Student: The target is a metal-sensing transcriptional repressor from Actinomycetota, and the starting design is an 89-residue minibinder.

Target: MVTAPPPPRSRSPVKFPDDVSDDVRLRLRRLEGQIRGLQRMLDEGQDCESIVTQLAAAKAALDRVGYRLVAAGMRHCARLEPDAPADDETGLDVEDLEKLFLKLS

Starting design: ERERERERLRRLLRLSRRAQYQAERYLQRNFGLNYYEAADYYANYDDYGDYGGYDGNFDSPDDVLEAMVEVLAELISISRQLRRRIRAL

How does it sit?

Tutor: All structures and outcomes here are computed, with no experimental check. The binder's first helix runs along target Val94, Met74, Phe101 and Tyr67 toward Asp63. Its third helix lies against target Arg64, Ala71 and Arg75, and the preceding loop reaches target Gln34. Each trial is compared with the incumbent, the leading design at that point.

Student: Say we engineered Tyr26Lys into the binder. Gain, loss, or no real change?

Tutor: A large predicted gain, making this the incumbent. On the first helix, tyrosine touched target Ala60 and hydrogen-bonded to Asp63. Lysine forms a salt bridge with that aspartate and rests against target Tyr67, while binder Gln22 gains a hydrogen bond to target Ser105. A slim, flexible polar chain probably fits here better than a ring.

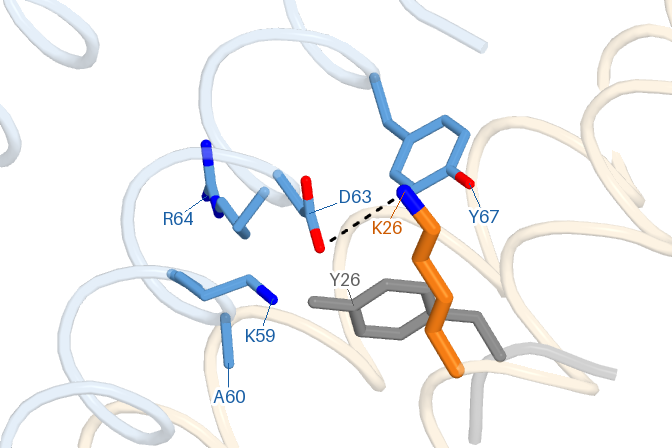
Tyr26Lys near target Asp63 and Tyr67, with the old side chain gray, the new one orange and target residues blue. These views use one predicted model apiece and draw its polar contacts as dashes; the text counts only contacts that most of the models share.

Student: Characterise the effect of Val64Ala on binding.

Tutor: Unfavourable: binding is predicted to suffer. Valine on the third helix nestles against target Ala60 and Ala61, whereas alanine only grazes Ala60. Such small target side chains probably need the binder to supply the bulk.

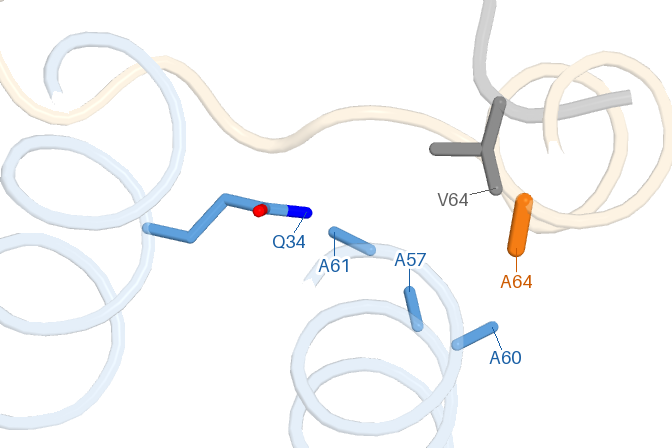
Val64Ala near target Ala57, Ala60 and Ala61.

Student: What's the likely effect of Ala23Leu?

Tutor: Likely no real change, so the incumbent stays. This first-helix position touches target Tyr67 either way, though its backbone hydrogen bond to that residue disappears. Binder Ala19 gains contact with the tyrosine while Gln22 and Met68 lose it, suggesting a reshuffle without net benefit.

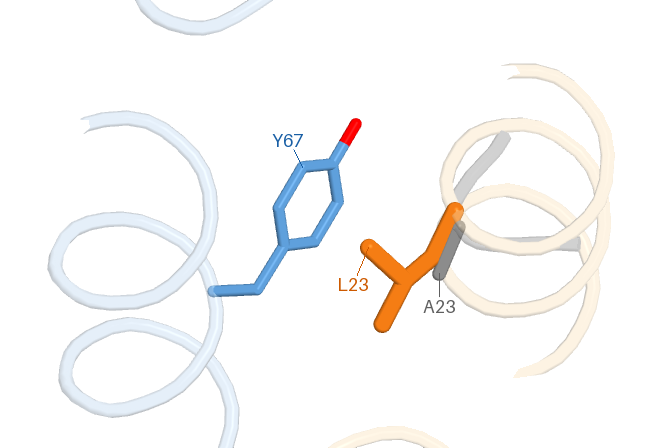
Ala23Leu beside target Tyr67.

Student: Say we introduced Gly56Ser and Ala67Val. Gain, loss, or neither?

Tutor: A predicted loss. The loop glycine brushed target Arg30, and serine makes no lasting contact. On the third helix, valine still touches target Arg64 but lacks alanine's backbone hydrogen bond to it. Lost loop flexibility or crowding by valine could each be responsible.

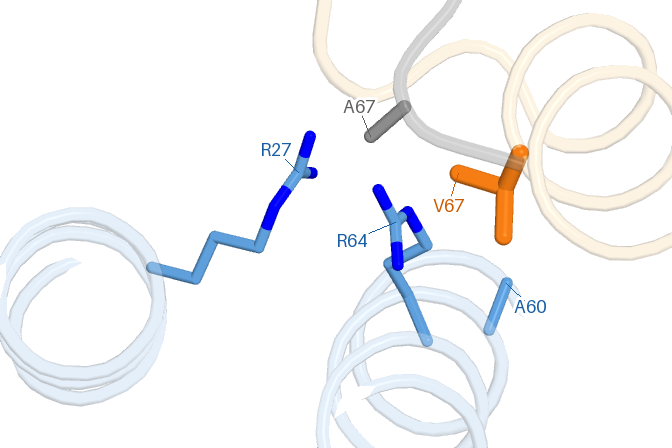
Ala67Val near target Arg27, Ala60 and Arg64.

Student: Characterise the effect of Glu5Leu with Asn30Asp.

Tutor: Strongly unfavourable, by prediction. At one end of the first helix, leucine trades glutamate's glancing contact with target Arg79 for contact with Pro82. At the other, asparagine just reached target Ala60, and aspartate puts a negative charge near target Asp63. Repulsion is a plausible cause, though neither mutation is tested alone.

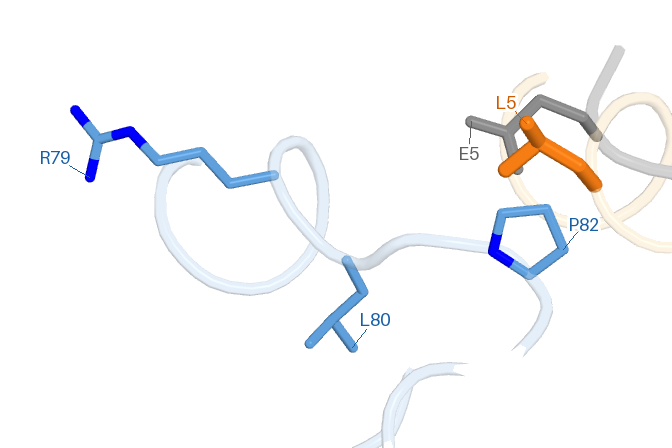
Glu5Leu near target Arg79, Leu80 and Pro82.

Student: What's the likely effect of Lys26Gln and Phe58Asn?

Tutor: Likely little change, and neither is kept. Glutamine replaces the salt bridge to target Asp63 with a hydrogen bond. In the loop, phenylalanine lay against target Gly33 and Gln34; asparagine still touches Gly33 and hydrogen-bonds to the Gln34 backbone. Unless the effects cancel, position 26 may not require a charge.

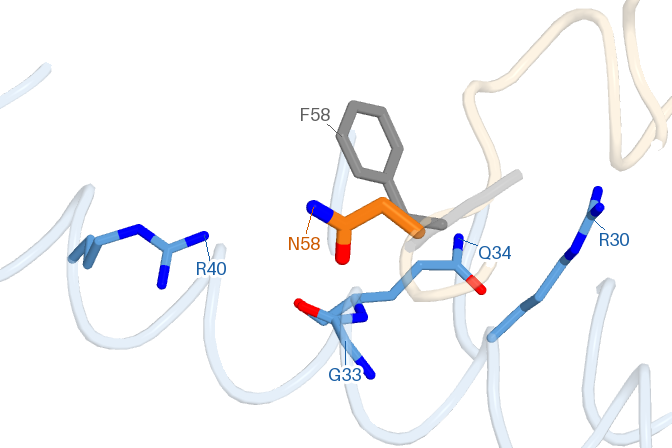
Phe58Asn near target Gly33 and Gln34.

Student: Say we made Asp59Leu. Gain, loss, or no real change?

Tutor: A loss is predicted. This loop aspartate forms salt bridges with target Arg27 and Arg30, while leucine simply leans on Gln34. Binder Glu70 picks up Arg27 and Phe58 finds new contacts, but these apparently cannot replace an acid placed by both arginines.

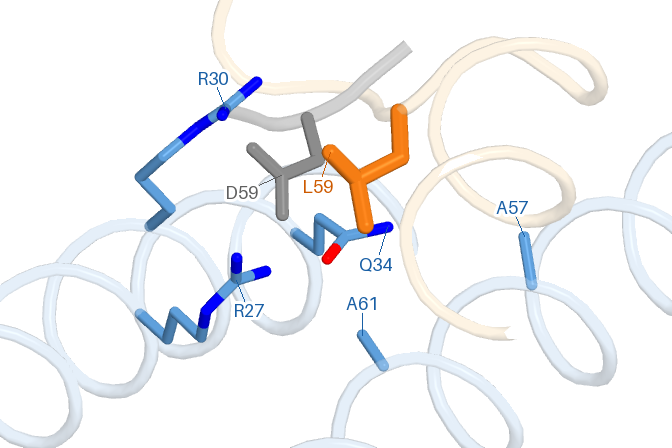
Asp59Leu near target Arg27, Arg30 and Gln34.

Student: Characterise the effect of Arg8Tyr plus Ala23Glu.

Tutor: Very unfavourable in the predictions. On the first helix, Arg8 hydrogen-bonded to the backbone of target Cys77 and touched Val94, while Ala23 sat against target Tyr67. The mutant cannot be placed reliably on the target, so there are no new contacts to explain the result or single out either mutation.

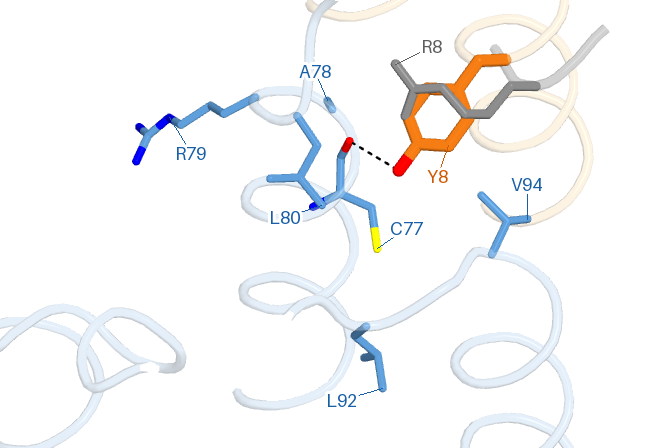
Arg8Tyr near target Cys77, Arg79 and Val94.

Student: What's the likely effect of Arg10Gln with Asn30Tyr?

Tutor: Likely a gain, and both enter the incumbent alongside Lys26. Position 10 makes no stable target contact before or after. Where asparagine scarcely reached target Ala60, tyrosine lies against Lys59 and Ala60 and hydrogen-bonds to Asp63. Binder Phe31 now meets Ala60 too. The contacts point toward the ring and its hydroxyl, but the two mutations are never separated.

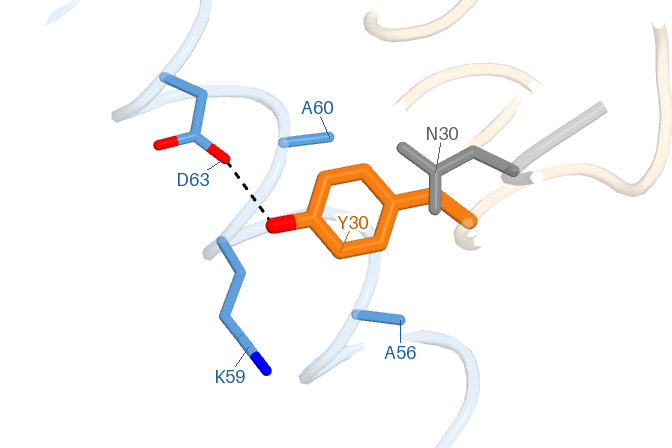
Asn30Tyr near target Lys59, Ala60 and Asp63.

Student: Say we added Arg18Ala and Gln81Glu. Gain, loss, or neither?

Tutor: No real change is predicted, so the incumbent stands. Position 18 on the first helix still touches target Phe101, and position 81 on the third still touches target Leu80. Neither contact seems to depend on charge.

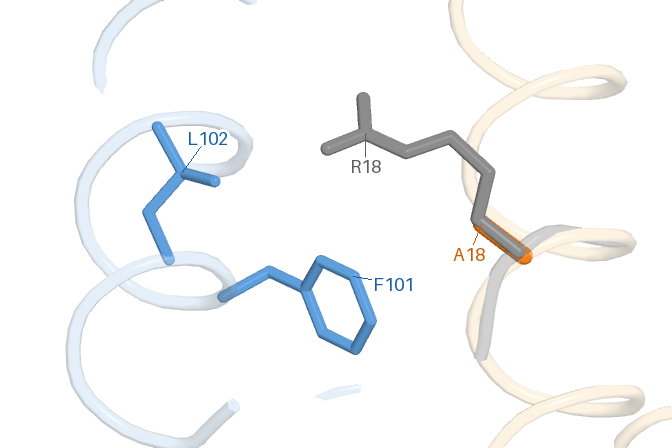
Arg18Ala near target Phe101 and Leu102.

Student: Characterise the effect of Asp59Leu on this incumbent.

Tutor: Unfavourable: weaker binding is expected. Here the aspartate has backbone hydrogen bonds to target Gln34 and Gln54 as well as its arginine salt bridges. Leucine retains only contact with Gln34, and binder Pro61 and Val64 leave target Ala57. The acid may help seat the start of the third helix.

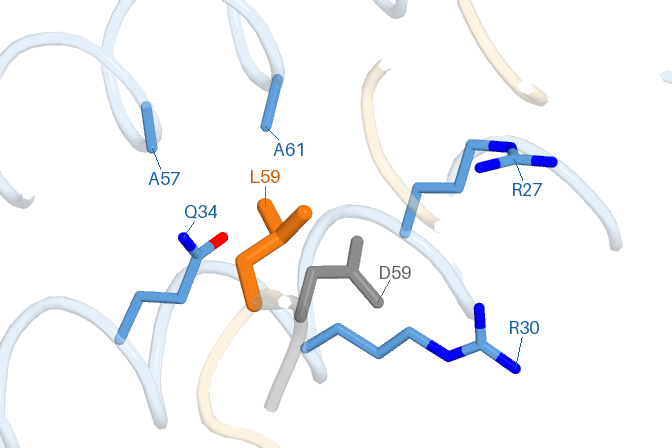
Asp59Leu with target Arg27, Arg30, Gln34 and Ala57.

Student: What's the likely effect of Ser16Asn together with Asp59Leu?

Tutor: Likely a loss. On the first helix, asparagine touches target Met74 just as serine did. Leucine again gives up the salt bridges, and binder Phe58 slips off target Gly33 and Gln34. Asp59Leu is unfavourable alone, so it could account for this.

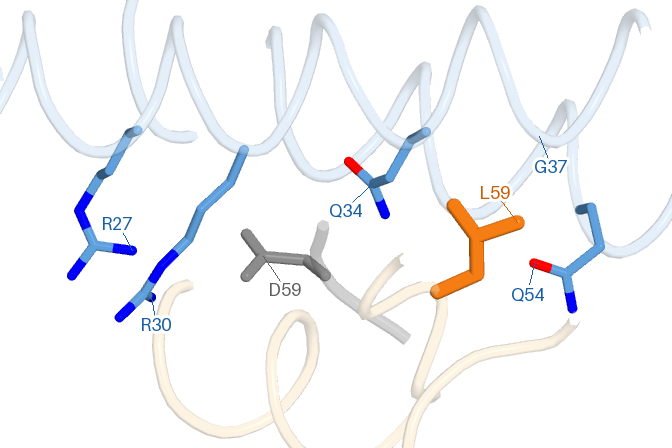
Asp59Leu with target Arg27, Arg30, Gln34 and Gln54.

Student: Say we combined Ala23Leu and Ala67Gly. Gain, loss, or neither?

Tutor: Neither, as modelled, and the incumbent remains. Leucine keeps contact with target Tyr67 without the backbone hydrogen bond. Glycine hardly reaches target Arg64, but binder Asp63 gains a backbone hydrogen bond to that arginine, perhaps compensating.

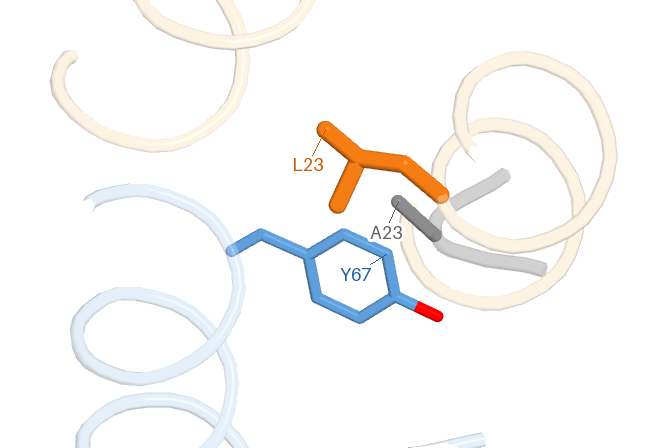
Ala23Leu against target Tyr67.

Student: Characterise the effect of Ser16Asn with Ala23Leu.

Tutor: Neutral: predicted binding is essentially unaltered, and neither is adopted. The new side chains still meet target Met74 and Tyr67, respectively. Binder Glu74 loses its salt bridge to target Arg68, which suggests that pairing is dispensable here.

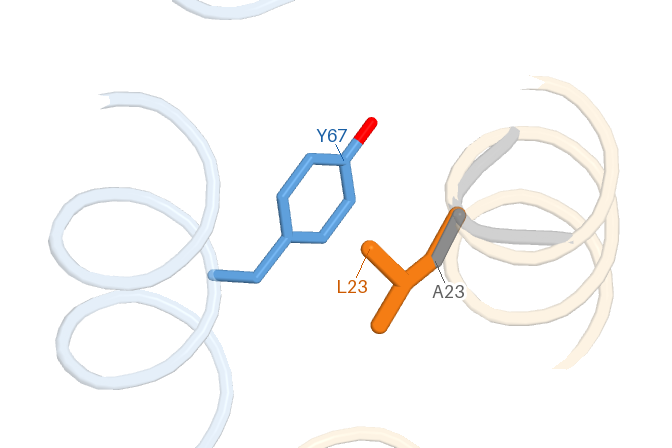
Ala23Leu next to target Tyr67.

Student: What's the likely effect of Leu15Ala?

Tutor: Likely a loss. This first-helix leucine sits among target Met74, Leu97, Glu98 and Phe101, while alanine only skims Met74 and Glu98. Shortening it probably leaves a largely hydrophobic pocket unfilled.

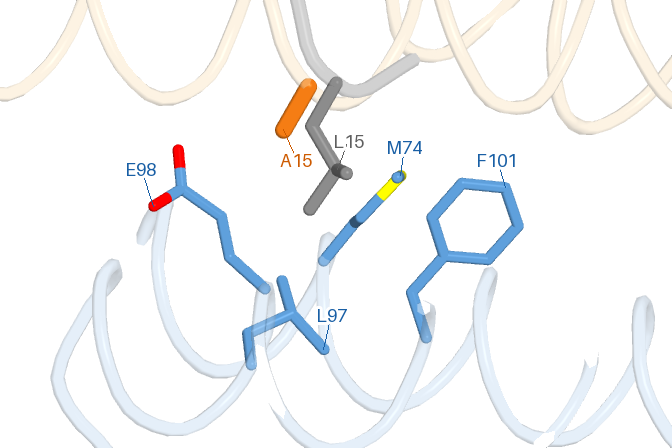
Leu15Ala among target Met74, Leu97, Glu98 and Phe101.

Student: Say we paired Gln22Thr with Asp59Leu. Gain, loss, or neither?

Tutor: A large predicted loss. Glutamine on the first helix hydrogen-bonds to target Tyr67 and Ser105 and touches Phe101; threonine keeps only the Tyr67 bond. Leucine once more forfeits the arginine salt bridges. The drop exceeds that for Asp59Leu alone, so threonine may add a cost, perhaps because its branched shape suits a helix poorly.

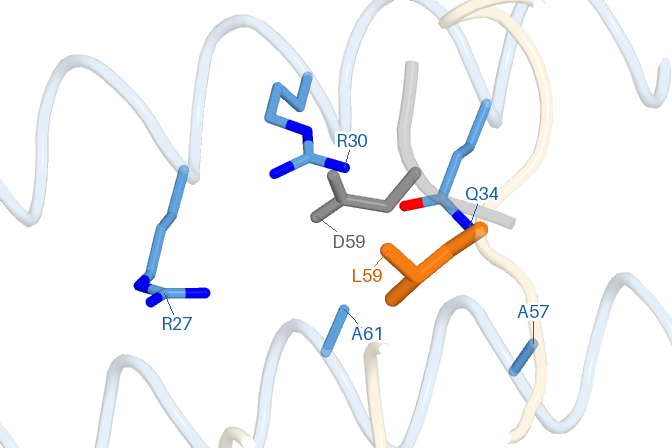
Asp59Leu beside target Arg27, Arg30 and Gln34.

Student: Characterise the effect of Gln22Gly and Tyr36Glu.

Tutor: Neutral in the predictions, leaving the incumbent in place. Glycine sheds glutamine's side-chain contacts and has just a backbone hydrogen bond to target Tyr67. Position 36, on the second helix, has no persistent target contact either way. Gln22 thus looks less important than its contacts suggest, so losing them cannot readily explain the threonine result.

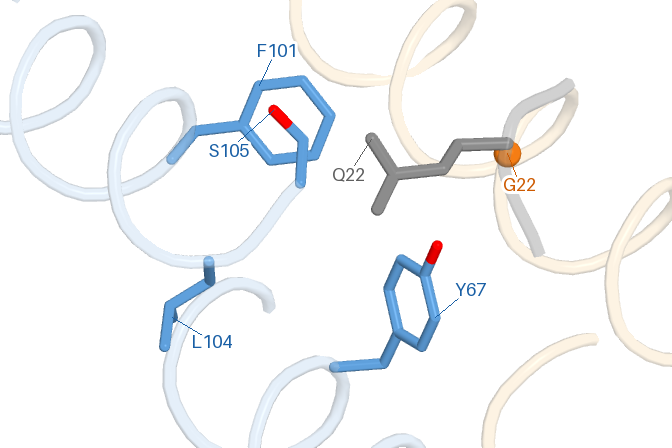
Gln22Gly near target Tyr67, Phe101 and Ser105.

Student: Which design comes out best, and what does this target want?

Tutor: The one carrying Arg10Gln, Tyr26Lys and Asn30Tyr, which is predicted to bind far better than the start, with a confidently modelled interface.

Final design: ERERERERLQRLLRLSRRAQYQAERKLQRYFGLNYYEAADYYANYDDYGDYGGYDGNFDSPDDVLEAMVEVLAELISISRQLRRRIRAL

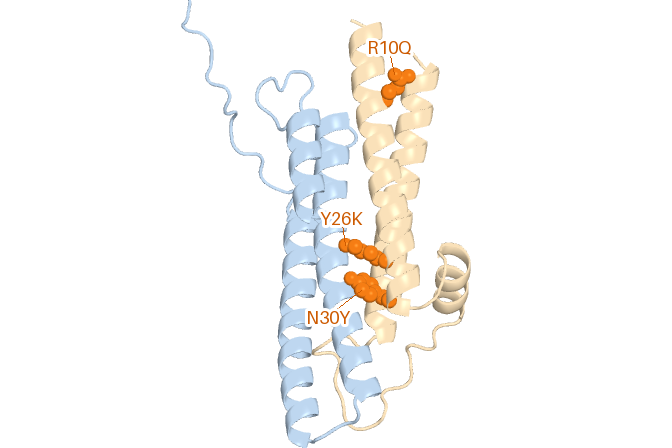
The final complex, with the target pale blue, the binder pale orange and side chains changed from the start as orange spheres.

Tutor: The predictions favor a sizeable hydrophobic side chain at binder position 15, in the pocket by target Met74 and Phe101, and valine over alanine at 64, against the target's alanines. They favor an acid at 59, facing target Arg27 and Arg30. Around target Asp63, they favor a flexible polar residue at 26, such as lysine, and probably tyrosine at 30. Binder positions 16, 18, 58 and 81 appear more forgiving, and 23 accepts leucine.

They argue against trimming Leu15 or Val64, or making position 59 hydrophobic. With less certainty, since these mutations come only in pairs, avoid an acid at 30 or 23, tyrosine at 8, threonine at 22 and valine at 67.